Variants of a nanobody against an HTH arsR-type domain-containing protein

Our target was a bacterial HTH arsR-type domain-containing protein: MKEFLRVMKALSDPTRVKILKILERRSMCVCELQTALGSAQSTTSKHLKILEDAGLAASHKDGLWVNYTLADGRQSAYAASILGNLRHWLNDEGEIGDLLEDIERIDRYEILNKN

Here is the starting nanobody, numbered sequentially along its chain, as is the target: QVQLVESGGALVQPGGSLRLSCAASGFIFGIISVRWYRQAPGKEREWVAAISAGDNRITYEDSVKGRFTISRDDARNTVYLQMNSLKPEDTAVYYCAAREVPERLLIGQRPSPYHWGQGTQVTVSS

A model of the two together, with the target as the first chain:
Amino acid sequence: MKEFLRVMKALSDPTRVKILKILERRSMCVCELQTALGSAQSTTSKHLKILEDAGLAASHKDGLWVNYTLADGRQSAYAASILGNLRHWLNDEGEIGDLLEDIERIDRYEILNKN
Amino acid sequence: QVQLVESGGALVQPGGSLRLSCAASGFIFGIISVRWYRQAPGKEREWVAAISAGDNRITYEDSVKGRFTISRDDARNTVYLQMNSLKPEDTAVYYCAAREVPERLLIGQRPSPYHWGQGTQVTVSS
Repeated sequence: MKEFLRVMKALSDPTRVKILKILERRSMCVCELQTALGSAQSTTSKHLKILEDAGLAASHKDGLWVNYTLADGRQSAYAASILGNLRHWLNDEGEIGDLLEDIERIDRYEILNKN
Repeated sequence: QVQLVESGGALVQPGGSLRLSCAASGFIFGIISVRWYRQAPGKEREWVAAISAGDNRITYEDSVKGRFTISRDDARNTVYLQMNSLKPEDTAVYYCAAREVPERLLIGQRPSPYHWGQGTQVTVSS
């Protein structure tokens, strides 16, 4: 019961669902995710932790960057089932299409800056 | 100042064809992304087709793939939806939506919002 509810609670948020749909396409750092979502870094980091704790997302260090991906599903049978189905869901949602278009144009080294 | 005007909706028989137009003004046309949506009576609005800014990458919802074709005419600032082999389930109000998509979305920059047209009615009935 506890593990199942952890996965379901992690999915009960539109932003976390959007993060998972983004991570289906490519790995992302927190900065790239917050830019695509238009959200604060602290909020984005909290969502990612919730997804990680539920076995839906995983992180990996690559030099100075922490990259997030979908989890491989070995942590939880409930998470594995959800990730397998989610690739077929919500692909026709306009908001998802917008996110997927935007992430193609994000480069972690290009920062909005004023000199 | 930004406007989208759809046209071309009509009553047609099953198996027929229509071409919808979405005329855009107030945008920098070369960097707009355009999507077609439709809403049938009593249903939620659903995505149909999209053409991306810049590279003109095209995507379709599965139920229209092979029957509908999205295209753009830069000279007329217009996006088209060619609808072939129309079926009664294609009956809906069709909307275009557009937004400016900058060449790059910089870390710390917010994505542009979508602007919507008024809709055009397509009815497929014998």

Every structure and binding outcome that follows came from a prediction model, and none was measured.

1. Ser33→His — the call on predicted binding: worse. In the starting design, our first parent, Ser33 sat in CDR1 and hydrogen-bonded to the target's Glu101. With histidine there, the model could not place the nanobody reliably. Histidine can form hydrogen bonds too, so the likely trouble was fitting a ring where a small hydroxyl had been. We kept the parent.

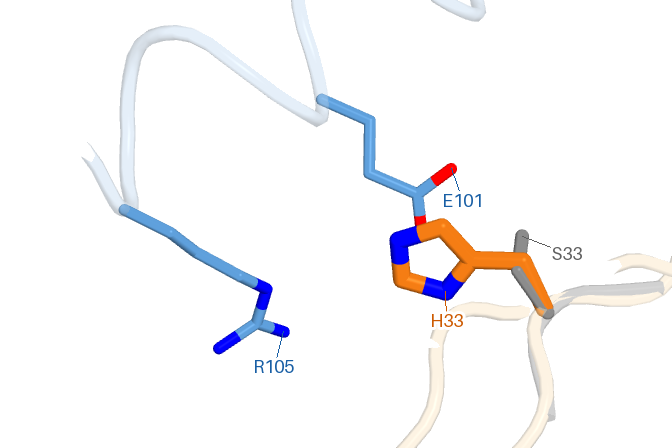
Ser33→His is shown near the target's Glu101 and Arg105, with the old side chain in gray, the new one in orange and target residues in blue. Dashes in these pictures mark polar contacts in a single prediction; the discussion ignores those that don't recur across predictions.

2. Versus the parent, Gly54→Tyr was predicted to bind far better. This CDR2 glycine had made no lasting contact with the target, whereas tyrosine lay against the target's Arg105. An aromatic ring offers a broad surface for arginine's long chain and flat charged end, which probably explains the gain. The nanobody's Val101 lost its own contact with that arginine, apparently an affordable trade. This candidate became the parent.

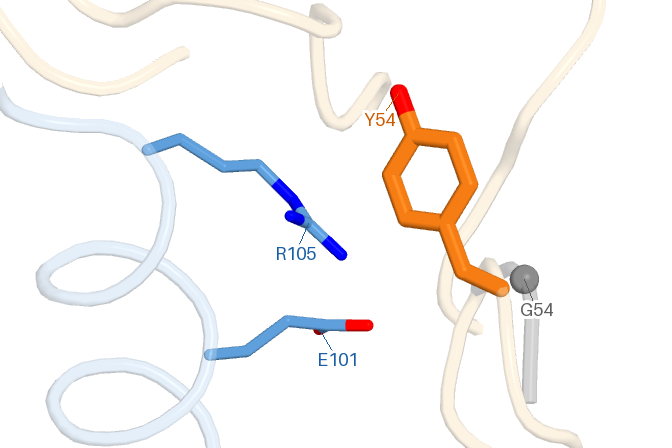
Gly54→Tyr is shown with the target's Glu101 and Arg105.

3. Honestly, the Tyr114→Leu candidate looked like a large step backward in predicted binding. Tyr114, in CDR3, had both rested against the target's Asp98 and hydrogen-bonded to it. With leucine, no dependable complex emerged. Leucine has neither the hydroxyl nor the reach of tyrosine, and a purely greasy group is presumably a poor partner for that carboxylate. Tyrosine stayed.

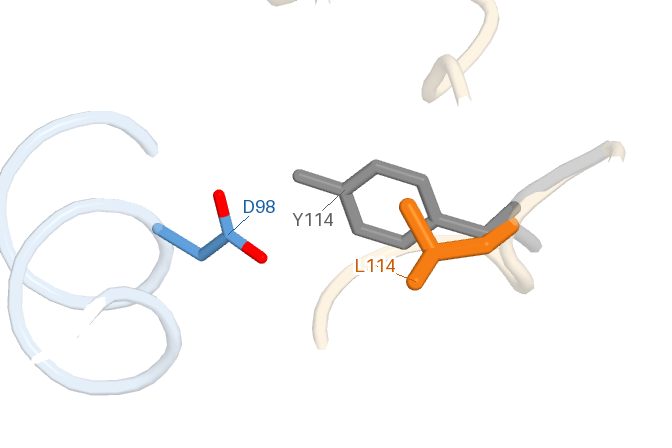
Tyr114→Leu is shown beside the target's Asp98.

4. With Gly108→His in place, the target was predicted to be engaged far worse than by the parent. Gly108 of CDR3 had used its backbone to hydrogen-bond to the target's Thr35, and the edit left the binding mode uncertain. Glycine allows a close approach and backbone angles that other residues find costly, so either crowding or a distorted loop could be responsible. The edit was dropped.

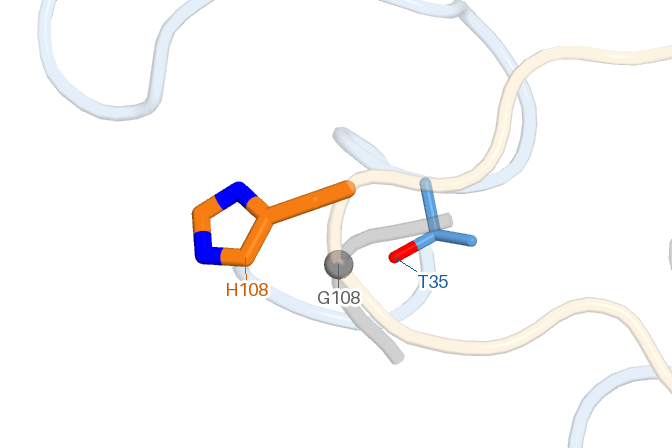
Gly108→His appears next to the target's Thr35.

5. Leu105→Pro — the computed call: far worse. This CDR3 leucine had nestled among the target's Thr35, Asp102, Arg105 and Ile106, while its backbone hydrogen-bonded to that of Arg105. The proline candidate found no convincing position on the target. Proline lacks an amide hydrogen and restricts the chain, so it may have spoiled the backbone pairing and the side-chain fit together. The parent stood.

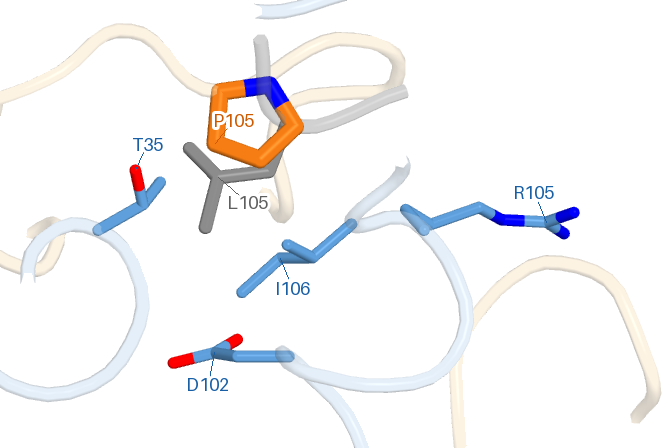
Leu105→Pro is drawn among the target's Thr35, Asp102, Arg105 and Ile106.

6. Versus the parent, Arg99→His was expected to bind far worse. Arg99, in CDR3, had formed salt bridges with Asp98, Glu101 and Asp102, an acidic cluster on a target helix. It had also leaned on Asp98 and hydrogen-bonded to its backbone. Histidine gave no trustworthy complex. Being shorter and mostly uncharged at neutral pH, it probably could not serve that cluster. We retained arginine.

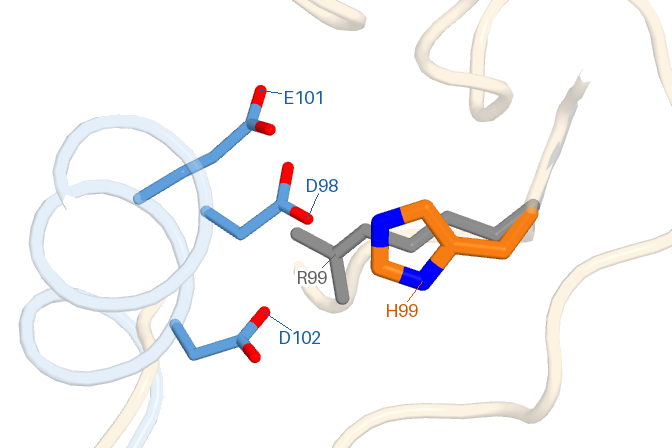
Arg99→His is shown with the target's Asp98, Glu101 and Asp102.

7. The Ala53→Gly candidate looked like a step backward in the prediction. The backbone hydrogen bond from this CDR2 position to the target's Glu101 survived, and the nanobody's Thr59 even picked up a contact with the target's Asp92. So the contacts did not explain the result. One possibility is that glycine loosened the loop, making it costlier to order on binding. Alanine remained.

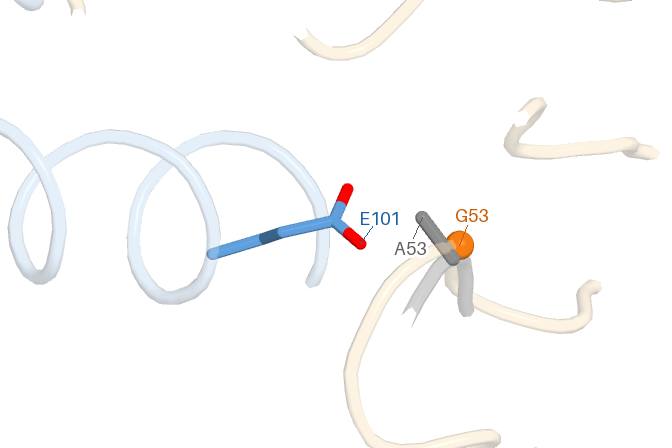
Ala53→Gly appears beside the target's Glu101.

8. With Ser33→Thr + Leu105→Ile in place, the target was engaged better than by the parent, as modelled. The nanobody's Ser33 had by now been only grazing the target's Asp98 and Glu101, and threonine made a hydrogen bond to Glu101. In CDR3, isoleucine kept leucine's contacts with the target's Asp102, Arg105 and Ile106, including the backbone bond, but let go of Thr35. The nanobody's Arg99 also lost its bond to the backbone of the target's Asp98. Both new side chains branch close to the backbone and might steady their loops, but we cannot divide the credit between them. Both went into the new parent.

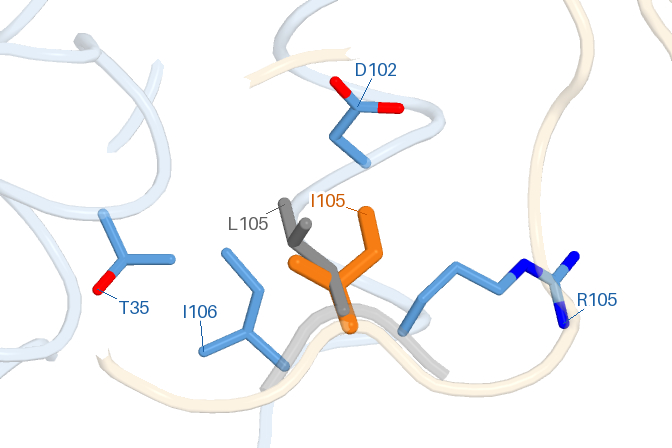
Leu105→Ile is drawn among the target's Thr35, Asp102, Arg105 and Ile106.

9. Thr33→Val — the predicted call: far worse. Valine has nearly the shape of threonine, with a methyl in place of the hydroxyl that had bonded to the target's Glu101. That small difference left the model unable to settle on a complex. Taken with the earlier histidine, it suggests that this CDR1 position needs both compactness and a hydrogen-bond donor. We kept threonine.

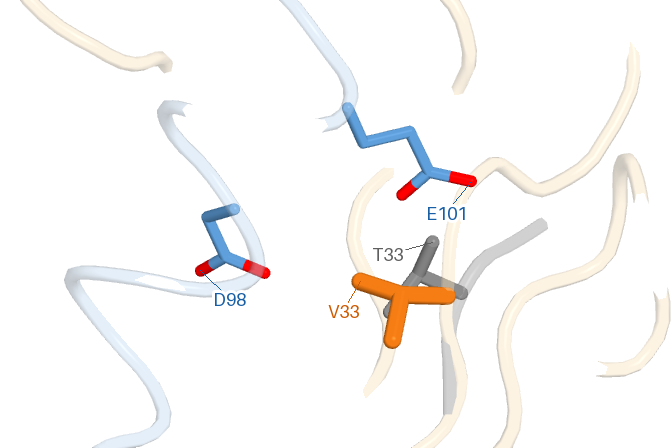
Thr33→Val is shown with the target's Asp98 and Glu101.

10. Versus the parent, Ala53→Lys + Arg99→Lys was computed to bind far worse. The nanobody's Ala53 had bonded through its backbone to the target's Glu101, while its Arg99 lay against the target's Asp98 and paired with Asp102. The candidate could not be placed with confidence. Lysine may have crowded position 53, or failed to reproduce arginine's hydrogen-bond geometry at 99, and this pair cannot tell us which. Extra positive charge near an acidic helix was evidently no guarantee. Neither edit was kept.

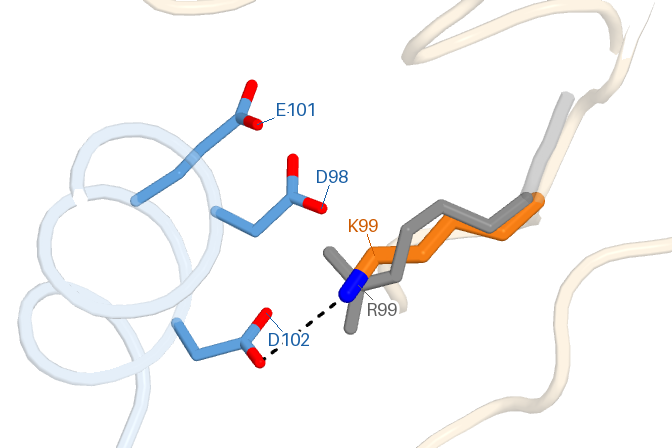
Arg99→Lys appears with the target's Asp98, Glu101 and Asp102.

11. Honestly, the Glu103→Pro candidate looked like an improvement in predicted binding. This CDR3 position only brushed the target's Arg105, before and after, so its own contacts offered no explanation. Elsewhere, the nanobody's Arg99 regained its bond to the backbone of the target's Asp98. Proline may have helped preshape the loop, and shedding a negative charge may suit so acidic a site. This became the parent.

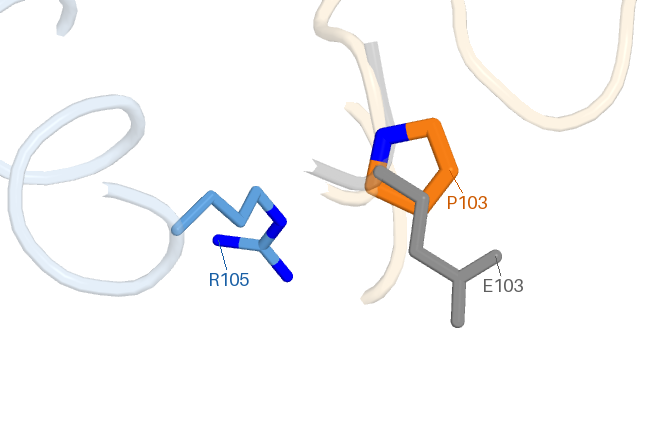
Glu103→Pro is shown near the target's Arg105.

12. With Arg99→Ile in place, modelled engagement of the target was far worse than with the parent. Here the nanobody's arginine had again been bridging the target's Asp98, Glu101 and Asp102, and without it no reliable arrangement appeared. Isoleucine is short and nonpolar, and presumably left those carboxylates without a partner. Arginine stayed.

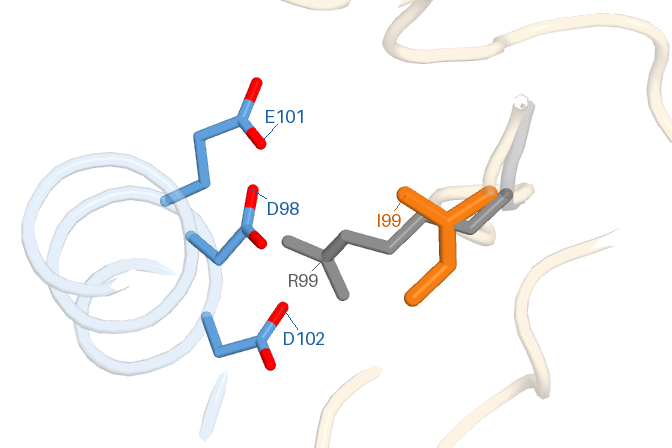
Arg99→Ile is drawn with the target's Asp98, Glu101 and Asp102.

13. Asp55→Ser — the call on computed binding: better. The CDR2 aspartate had held no stable contact, and serine only skimmed the target's Glu101. Next door, however, the nanobody's Tyr54 gained both packing and a backbone hydrogen bond with Glu101. Removing a negative charge plausibly let the loop settle against that glutamate. The gain came even though the nanobody's Arg99 lost its salt bridges to the target's Asp98 and Glu101, along with its bond to the Asp98 backbone. We carried serine forward.

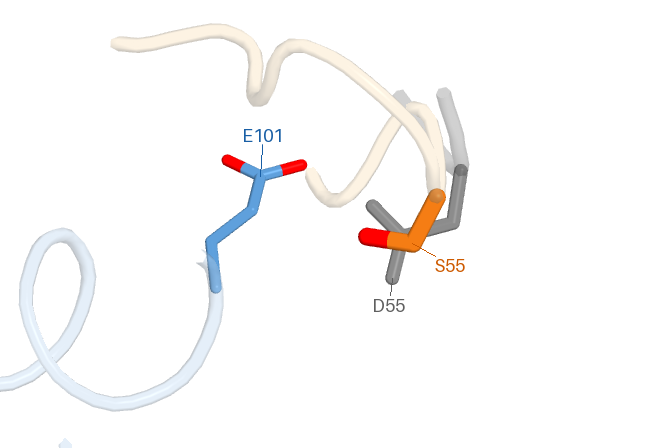
Asp55→Ser appears beside the target's Glu101.

14. Versus the parent, Arg35→His + Arg57→Asn was predicted to bind far worse. Arg35 in CDR1 had formed a salt bridge with the target's Asp98, while touching Gly94 and bonding to its backbone. Arg57 in CDR2 had paired with the target's Asp92 and bonded to the backbone of Asn91, despite lying near the target's like-charged Arg25. No credible complex emerged once both were replaced. Losing the salt bridges is a reasonable explanation, though neither edit was tested alone. The parent was unchanged.

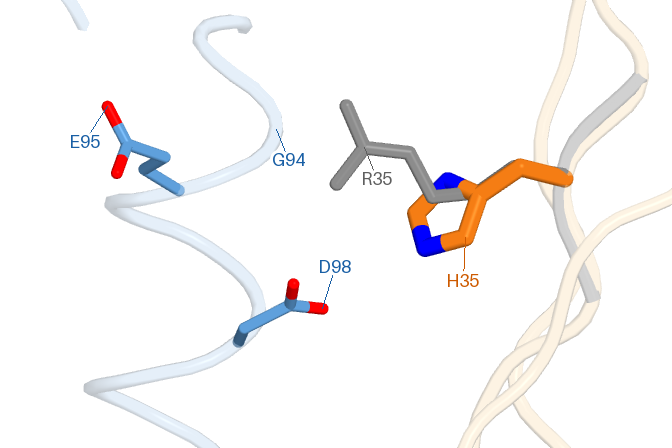
Arg35→His is shown with the target's Gly94, Glu95 and Asp98.

15. The Ser55→Asn + Leu106→Gly candidate looked like a large step backward in the prediction. Leu106 in CDR3 had rested on the target's Glu110 and Leu112, whereas glycine scarcely reached Thr35 and Glu110. The nanobody's neighboring Ile107 also stopped packing against Glu110. In CDR2, Asn55 made no lasting contact, and Tyr54 lost its hold on the target's Glu101. The nanobody's Arg99 recovered the bonds it had lost in candidate 13, but that did not compensate. Either loop could account for the decline, and both edits were dropped.

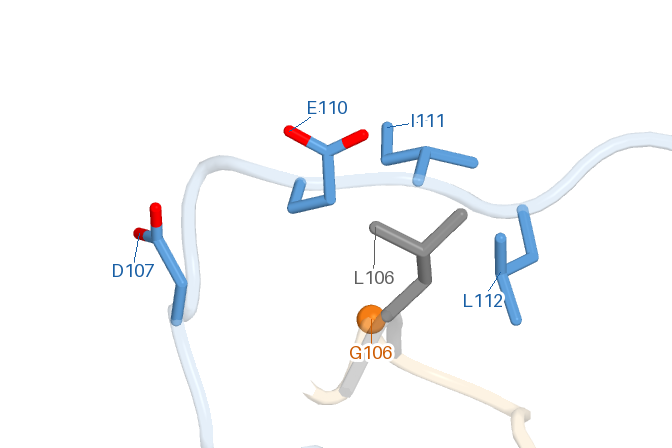
Leu106→Gly is drawn with the target's Asp107, Glu110, Ile111 and Leu112.

The best design overall was therefore candidate 13, carrying Ser33→Thr + Gly54→Tyr + Asp55→Ser + Glu103→Pro + Leu105→Ile. It was predicted to bind far better than the start, with a confidently modelled interface.

Here is its sequence: QVQLVESGGALVQPGGSLRLSCAASGFIFGIITVRWYRQAPGKEREWVAAISAYSNRITYEDSVKGRFTISRDDARNTVYLQMNSLKPEDTAVYYCAAREVPPRILIGQRPSPYHWGQGTQVTVSS

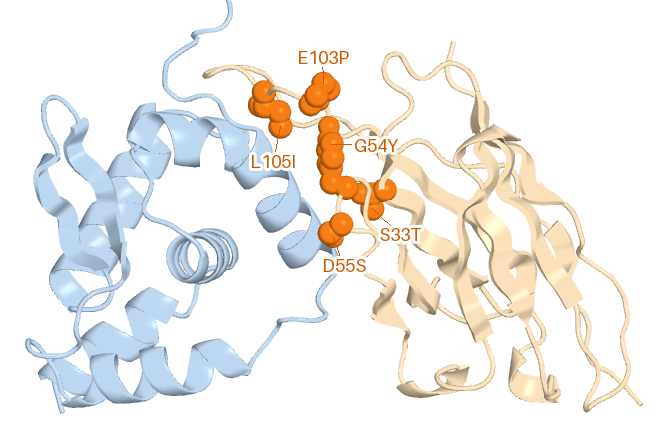
The whole final complex is shown with the target in pale blue, the nanobody in pale orange and the side chains that differ from the start as orange spheres.

So what does this target want? Along its acidic stretch from Asp92 to Asp102, the predictions favor well-placed positive charges and hydrogen-bond donors. On the nanobody, that means arginine at 99, tyrosine at 114 and a small hydroxyl-bearing residue at 33, plus the arginines at 35 and 57, which were tested only together. In CDR2 they favor alanine at 53, tyrosine at 54 to cover the target's Arg105, and neutral serine over aspartate at 55.

For the target's loop from Ile106 to Leu112 and the helical residues beside it, the predictions favor a CDR3 that combines hydrophobic packing with backbone hydrogen bonds. The nanobody's Ile105, Leu106 and Ile107 supplied these, although Ile107 was never varied. Proline is favored at nanobody position 103, and glycine at 108, against the target's Thr35.

The predictions argue against acidic residues at nanobody positions 55 and 103, nonpolar replacements at 33, 99 or 114, and histidine at 33, 99 or 108. They also disfavor glycine at 53, possibly glycine at 106, and proline at 105, where the nanobody's backbone pairs with the target's.